Student: A leucine on a loop of the immunity protein CdiI, from Burkholderia pseudomallei, is surrounded by both chains of an antibody Fv.

The target sequence is: MNIDLQRRYDSSDDFFSLGGSVVMKLSADAAIAVCERAGQHGLVVARIEGGIWHFPGFEARLDCIWDGIDPPVDVGVAEQNNLAAAEFVRSESQEHDVFVVTAPEITGW

The starting antibody is: VH: QITLKESGPTLVKPTQTLTLTCTFSGFSLAIGKEGPSWIRQPPGKALEWLALIFFAGGIENNPSLKSRLTVTKDTSKNQVVLTMTNMDPVDTATYYCARWDGSKGAFYWGQGTLVTVSS VL: DIQMTQSPSSLSTSVGDRVTITCRASQGVRNNVAWYQQKPGKAPKLLIYEATNLESGVASRFSGSGSGTDFTFTISSLQPEDVATYFCQQLKYYPLTFGQGTKLEIK

Backbone model:
Amino acid sequence: MNIDLQRRYDSSDDFFSLGGSVVMKLSADAAIAVCERAGQHGLVVARIEGGIWHFPGFEARLDCIWDGIDPPVDVGVAEQNNLAAAEFVRSESQEHDVFVVTAPEITGW
Amino acid sequence: QITLKESGPTLVKPTQTLTLTCTFSGFSLAIGKEGPSWIRQPPGKALEWLALIFFAGGIENNPSLKSRLTVTKDTSKNQVVLTMTNMDPVDTATYYCARWDGSKGAFYWGQGTLVTVSS
Amino acid sequence: DIQMTQSPSSLSTSVGDRVTITCRASQGVRNNVAWYQQKPGKAPKLLIYEATNLESGVASRFSGSGSGTDFTFTISSLQPEDVATYFCQQLKYYPLTFGQGTKLEIK
Repeated sequence: MNIDLQRRYDSSDDFFSLGGSVVMKLSADAAIAVCERAGQHGLVVARIEGGIWHFPGFEARLDCIWDGIDPPVDVGVAEQNNLAAAEFVRSESQEHDVFVVTAPEITGW
Repeated sequence: QITLKESGPTLVKPTQTLTLTCTFSGFSLAIGKEGPSWIRQPPGKALEWLALIFFAGGIENNPSLKSRLTVTKDTSKNQVVLTMTNMDPVDTATYYCARWDGSKGAFYWGQGTLVTVSS
Repeated sequence: DIQMTQSPSSLSTSVGDRVTITCRASQGVRNNVAWYQQKPGKAPKLLIYEATNLESGVASRFSGSGSGTDFTFTISSLQPEDVATYFCQQLKYYPLTFGQGTKLEIK
């Protein structure tokens, strides 16, 4: 596994190529892009946990948690869910600067 | 119907390590998104939050107790374990397992277990 | 640490009366406040989440209001079964902190 657990990633491409679900710490812009692109990768955003970045880790915040729908789901439901996830990150980015996205396949965990 | 059941010793001597287990039923810690937590209440006193485990594995602890606390999740047993070192009579309390619900931003509580620390 | 100053610490009133309990946070916590009911020998039970939302299955006589630093919990018409201790909790900053509680009794 090539994910650097002490790094905040700025690219959604890294999330998809390295399998970032559950483990990758993302900037707000990267997390928004992950949420918006997840559907085209066959993923549904089930959970977002965000907080304050403190290299080499972060303080997770309870006011920065979003619960999405759990798979299995159809593509249309996943798309609506993932857009709501992106809007959550957008709205929280004023106070929070790191996000962990859990995005299983739409077919199931 | 999710239930949380605390188990462990009810009497501990000063300086010993307390180990408490919370067993979840009706909810899978492996895939469920609820955040396990521990909270205690000394007799007749205010509640004190101890720790919380996030779904992605992050742990937040009460800073005043951080050096004494370890919290772990065992998804194969569907259990969460609290370990607290160097127990003292002031640590006598009812210890609650709780779950954080992210959709509501609040706790749901187990029944609690009284732990008495005395010689 | 965020202090949650709850008042009053105890209250004795009559069935049918309106009950008001307040919590003041030492710093702004947005709407990240919950209210719990605790009966003797029992675990706390969630009543109000996110300052204003009533938990499912909780009687409509319970309500919450406020944001930022000032929060209010109300029982519109006190019932005998409402005898309990009530706690607020802030959930924005660590350590998560509780009010000291309000013991509610019936005259």

How does the antibody meet that leucine?

Tutor: Target Leu62 lies against HC Leu52, HC Phe54, HC Trp100 and LC Leu96. HC and LC mark the antibody's heavy and light chains, each numbered sequentially, and unprefixed residues belong to the target. All structures and binding effects here come from computational prediction, not measurement.

Student: What happens with HC Trp100→Phe? The tryptophan, in CDR-H3, touches Leu62 and Ile65.

Tutor: It is predicted to boost binding greatly, and the variant becomes the current lead. Phenylalanine touches the same residues, so the contacts alone don't explain the gain. Perhaps the smaller ring fits this hydrophobic patch more comfortably.

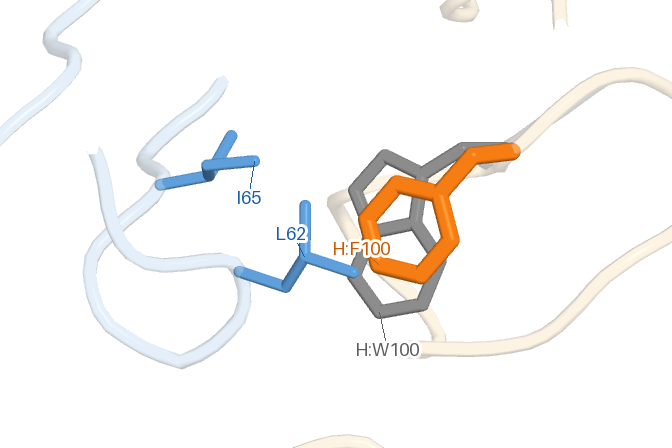
HC Trp100→Phe beside Leu62 and Ile65, with the old side chain gray, the new one orange and target residues blue. In every panel, a dashed line is a polar contact in that particular model; some don't hold up in repeat predictions, and the text doesn't count them.

Student: What about HC Ile31→Thr + HC Gly102→Ser + LC Lys92→Leu? The isoleucine has no steady contact, and the glycine grazes Ile65. The lysine, in CDR-L3, forms salt bridges with Asp63 and Glu95 but sits near Arg61.

Tutor: Together they are predicted to boost binding, and all three carry forward. HC Thr31 meets Trp109, HC Ser102 touches Ile65 and hydrogen-bonds to Arg47 and Asp67, and LC Leu92 rests against Asp63. The new contacts and relief from repulsion by Arg61 may outweigh the lost salt bridges, but no single substitution can take the credit.

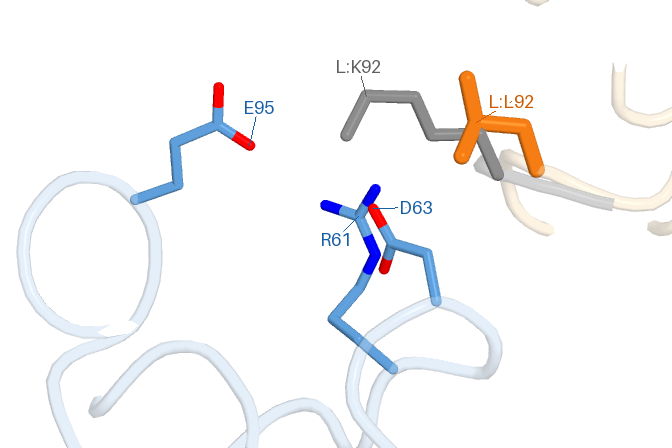
LC Lys92→Leu with target Arg61, Asp63 and Glu95.

Student: Next is HC Phe54→Lys + LC Tyr93→Trp + LC Tyr94→Asn. The CDR-H2 phenylalanine touches Glu49, Ala60, Arg61, Leu62 and Ile65. LC Tyr93 leans on Arg61, while LC Tyr94 contacts Glu59, Ala60 and Leu62 and hydrogen-bonds to the Ala60 backbone.

Tutor: This step is predicted to diminish binding sharply, so the current lead stays. No reliable bound arrangement emerges, leaving no new contacts to interpret. Replacing two aromatic side chains with polar ones plausibly undermines packing around Leu62.

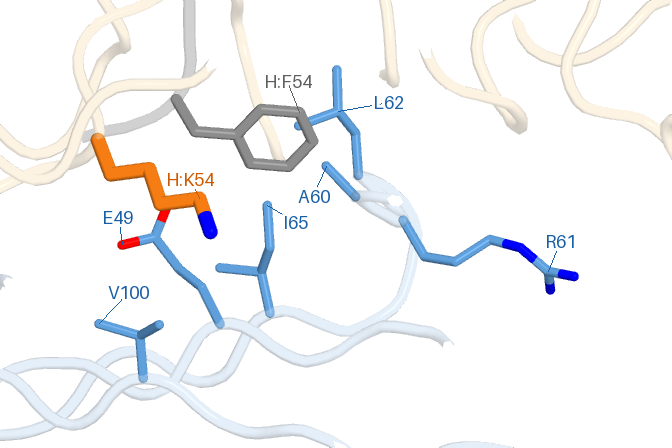
HC Phe54→Lys with target Glu49, Ala60, Arg61, Leu62 and Ile65.

Student: And LC Asn32→His, in CDR-L1, where the asparagine has no consistent partner?

Tutor: Predicted binding is essentially unchanged, and the asparagine stays. Histidine only brushes Asp63, and some contacts elsewhere drop out, including the hydrogen bond from HC Ser102 to Arg47. The position seems peripheral.

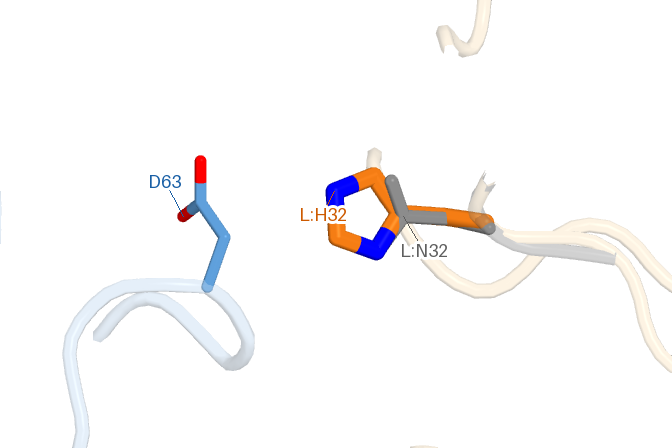
LC Asn32→His with target Asp63.

Student: How does LC Tyr94→His fare, given the tyrosine's contacts with Glu59, Ala60 and Leu62?

Tutor: It is predicted to diminish binding and is set aside. Histidine keeps the hydrogen bond to the Ala60 backbone and touches Arg61, but loses the tyrosine's packing. That suggests the larger ring's coverage of this loop matters beyond the hydrogen bond.

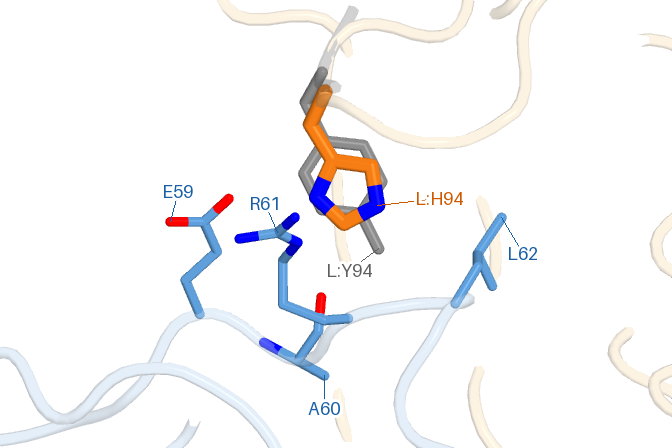
LC Tyr94→His with target Glu59, Ala60, Arg61 and Leu62.

Student: What does HC Phe54→Lys do alone, replacing the ring that spans Glu49, Leu62 and their neighbors?

Tutor: Even alone, it is predicted to diminish binding greatly, and it is dropped. Lysine merely skims Glu49 and Ala60, forms no salt bridge, and loses Leu62 and Ile65. Despite the nearby acid, this pocket appears to need a nonpolar occupant.

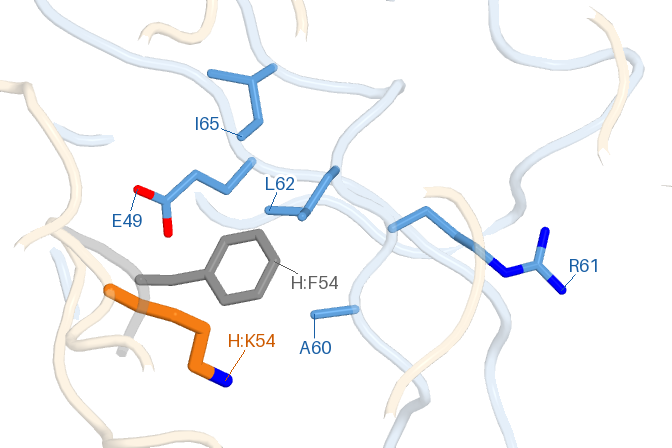
HC Phe54→Lys with target Glu49, Ala60, Leu62 and Ile65.

Student: And HC Phe54→Tyr, among those same neighbors?

Tutor: The added hydroxyl is predicted to diminish binding steeply, so phenylalanine remains. Tyrosine keeps most of the packing and hydrogen-bonds to the Leu62 backbone, but loses Arg61, while LC Tyr94 loses its hold on Glu59 and Ala60. Accommodating the hydroxyl may disturb the neighboring interface, costing more than the new bond returns.

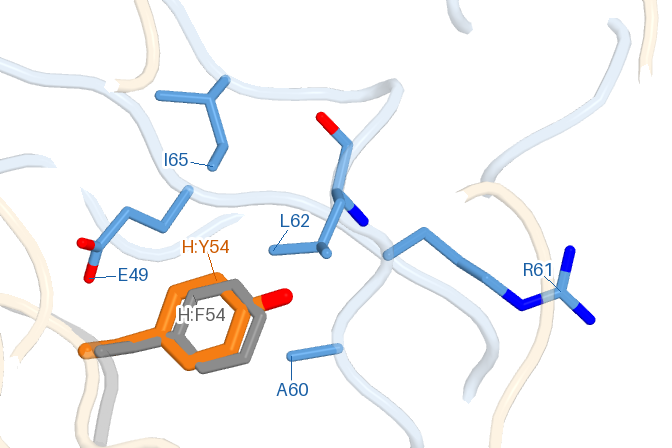
HC Phe54→Tyr with target Glu49, Ala60, Arg61, Leu62 and Ile65.

Student: LC Leu92 rests against Asp63. What comes of LC Leu92→Tyr?

Tutor: The prediction is about level, and leucine stays. Tyrosine still touches Asp63 and its backbone hydrogen-bonds to Arg61, while LC Tyr93 loses contact with that arginine. The position seems to accept either uncharged side chain.

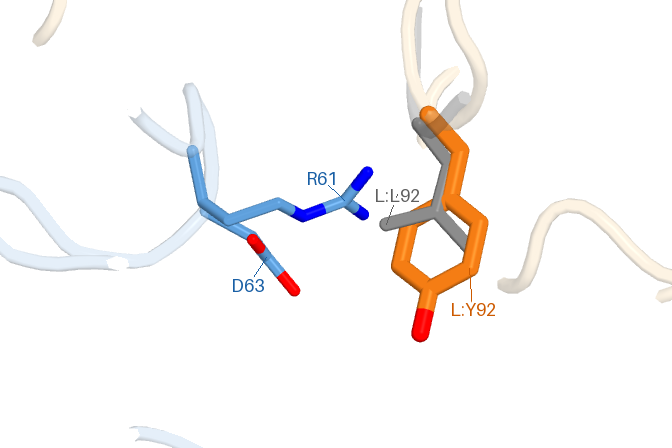
LC Leu92→Tyr with target Arg61 and Asp63.

Student: Consider HC Phe55→Tyr. This CDR-H2 ring lies against Arg47, Thr102 and Trp109, and the residue's backbone hydrogen-bonds to Glu49.

Tutor: Binding is predicted to hold steady, so the current lead stands. Tyrosine retains Arg47, Thr102 and the backbone bond, though not Trp109. A hydroxyl is apparently easier to accommodate here than at HC position 54.

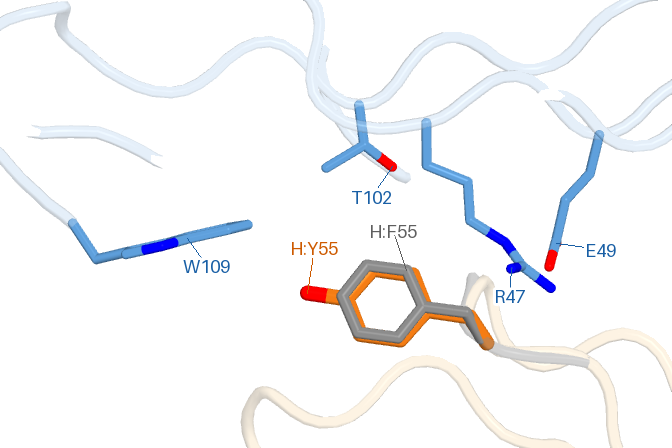
HC Phe55→Tyr with target Arg47, Glu49, Thr102 and Trp109.

Student: What if that same ring gives way to an aliphatic side chain, in HC Phe55→Leu?

Tutor: That is predicted to diminish binding and isn't kept. Leucine preserves the Arg47 contact and the backbone bond but reaches neither Thr102 nor Trp109. A broad aromatic face probably covers the surface between Arg47 and Thr102 better.

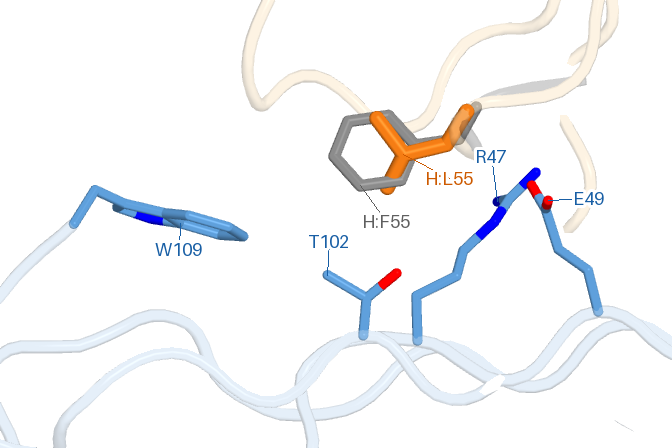
HC Phe55→Leu with target Arg47, Glu49, Thr102 and Trp109.

Student: How about HC Pro36→Phe + HC Phe100→Tyr + LC Thr52→Ser? Only HC Phe100 has a steady contact, with Leu62.

Tutor: Little change in binding is predicted, and none carries forward. HC Tyr100 touches Leu62 and Ile65, while the other two still lack stable partners. Tyrosine looks tolerable here, although opposing effects could be cancelling.

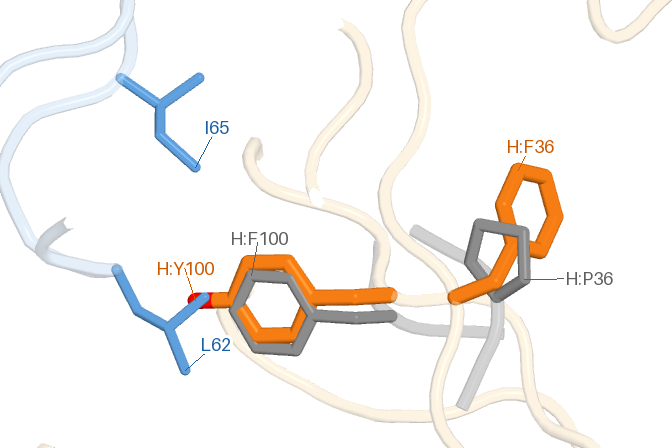
HC Phe100→Tyr + HC Pro36→Phe with target Leu62 and Ile65.

Student: What about HC Gly35→Asp, in CDR-H1? The glycine makes no lasting contact.

Tutor: This substitution is predicted to boost binding, and it joins the current lead. Aspartate forms a salt bridge with Arg47, which gives up its hydrogen bond to HC Ser102. The charge pairing seems to outweigh both that loss and the closeness of the negative Glu49.

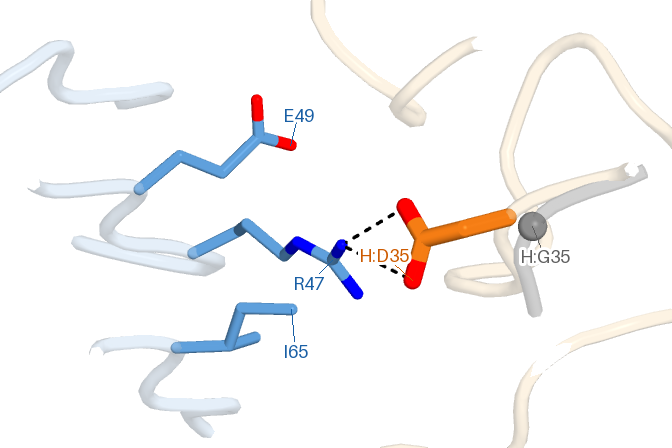
HC Gly35→Asp with target Arg47, Glu49 and Ile65.

Student: On that background, what does HC Phe54→Met do? The ring still touches Glu49, Ala60, Arg61, Leu62 and Ile65.

Tutor: It is predicted to diminish binding slightly, so phenylalanine is retained. Methionine keeps all those contacts except Arg61. Its mild cost, compared with lysine or tyrosine, supports the idea of a close-fitting nonpolar pocket.

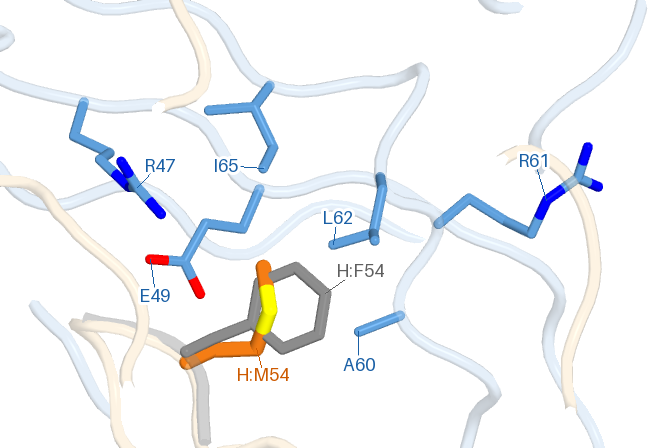
HC Phe54→Met with target Glu49, Ala60, Arg61, Leu62 and Ile65.

Student: Another step is HC Ser28→Asp + HC Phe100→Tyr + LC Val33→Leu. The phenylalanine now touches Leu62 and Ile65, and the others have no regular contact.

Tutor: Predicted binding stays about the same, as does the choice of current lead. HC Tyr100 keeps both contacts and adds a hydrogen bond to the Leu62 backbone, while the other two remain unengaged. In this combination, the extra bond brings no evident advantage.

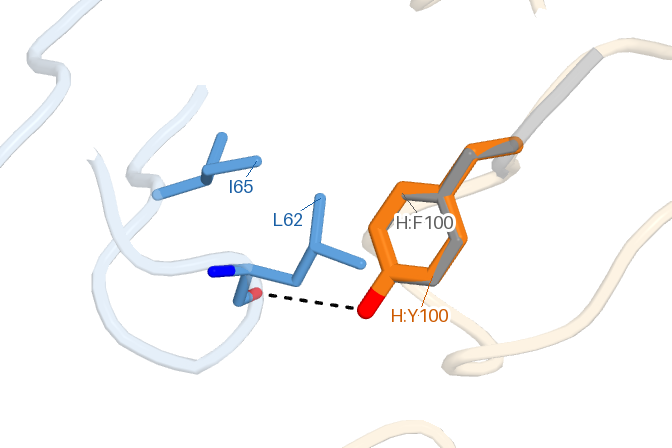
HC Phe100→Tyr with target Leu62 and Ile65.

Student: And HC Phe100→Leu + LC Tyr94→His + LC Leu96→Ile? All three original residues touch Leu62, with the phenylalanine also on Ile65 and the tyrosine on Glu59 and Ala60.

Tutor: The trio is predicted to diminish binding severely and is discarded. HC Leu100 hardly reaches Leu62 and LC His94 has no steady contact, though LC Ile96 still meets Leu62. The enclosure around that leucine probably loosens. The histidine is unfavorable alone, but the others' shares can't be separated.

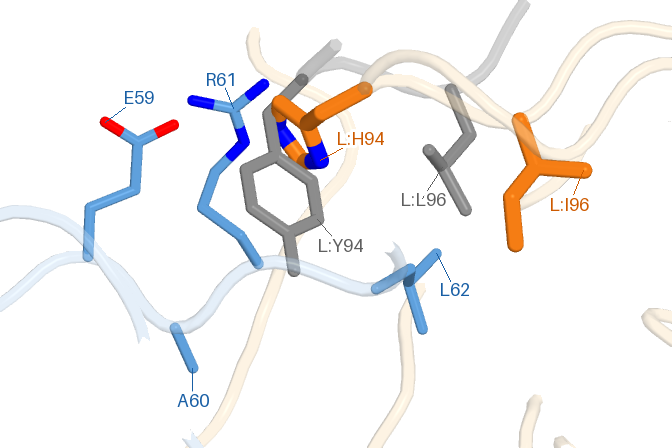
LC Tyr94→His + LC Leu96→Ile with target Glu59, Ala60, Arg61 and Leu62.

Student: What about HC Lys33→His + HC Phe54→Asp + HC Ala56→Ile? The CDR-H1 lysine pairs with Asp70, hydrogen-bonds to the Ala46 and Gly68 backbones, and lies along Arg47 and Asp67. The phenylalanine fills its pocket, and the alanine's backbone bonds to Glu49.

Tutor: These are predicted to diminish binding greatly, and none is kept. HC His33 hydrogen-bonds to Asp67 and Asp70 but loses the salt bridge and the bonds to Ala46 and Gly68. HC Ile56 touches Glu49 without the backbone bond. HC Asp54 abandons the hydrophobic contacts and puts a negative charge beside Glu49. Any of these could contribute.

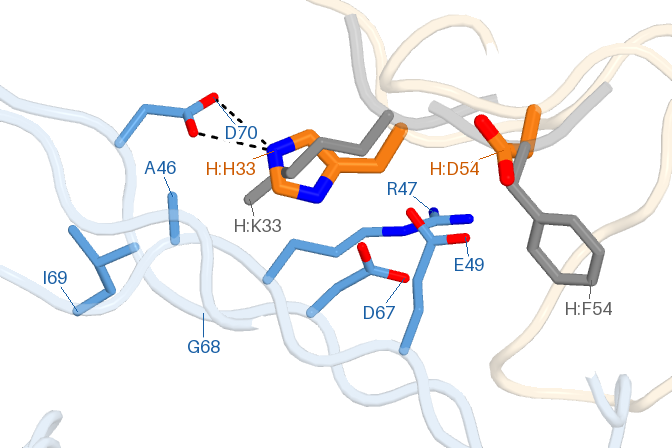
HC Lys33→His + HC Phe54→Asp with target Ala46, Arg47, Glu49, Asp67, Gly68 and Asp70.

Student: Which design comes out best overall?

Tutor: The one carrying HC Ile31→Thr + HC Gly35→Asp + HC Trp100→Phe + HC Gly102→Ser + LC Lys92→Leu. These are predicted to boost binding greatly over the start, with a confidently modelled interface.

Its sequence is: VH: QITLKESGPTLVKPTQTLTLTCTFSGFSLATGKEDPSWIRQPPGKALEWLALIFFAGGIENNPSLKSRLTVTKDTSKNQVVLTMTNMDPVDTATYYCARFDSSKGAFYWGQGTLVTVSS VL: DIQMTQSPSSLSTSVGDRVTITCRASQGVRNNVAWYQQKPGKAPKLLIYEATNLESGVASRFSGSGSGTDFTFTISSLQPEDVATYFCQQLLYYPLTFGQGTKLEIK

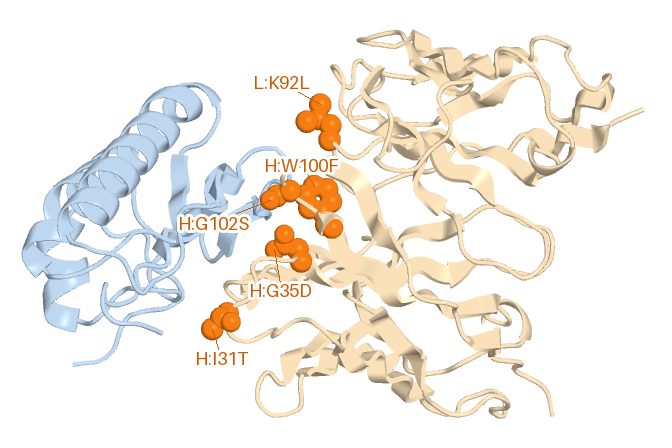
The whole final complex, with the target pale blue, the antibody pale orange and side chains that differ from the start as orange spheres.

Student: So what does this target want from a binder?

Tutor: The predictions favor a fitted hydrophobic surround for Leu62 and Ile65. That means phenylalanine at HC 54, with methionine a little behind, and phenylalanine over tryptophan at HC 100, where tyrosine also seems acceptable. They favor tyrosine at LC 94 along Glu59 and Ala60, an aromatic ring at HC 55 against Arg47 and Thr102, and aspartate at HC 35 to pair with Arg47.

HC Thr31, HC Ser102 and LC Leu92 are supported as a group. HC Lys33, paired with Asp70, looks worth keeping, though no step isolates it. The predictions argue against a charge or hydroxyl at HC 54, leucine at HC 55 and histidine at LC 94, and against gaining a hydrogen bond at the expense of packing around the Leu62 loop.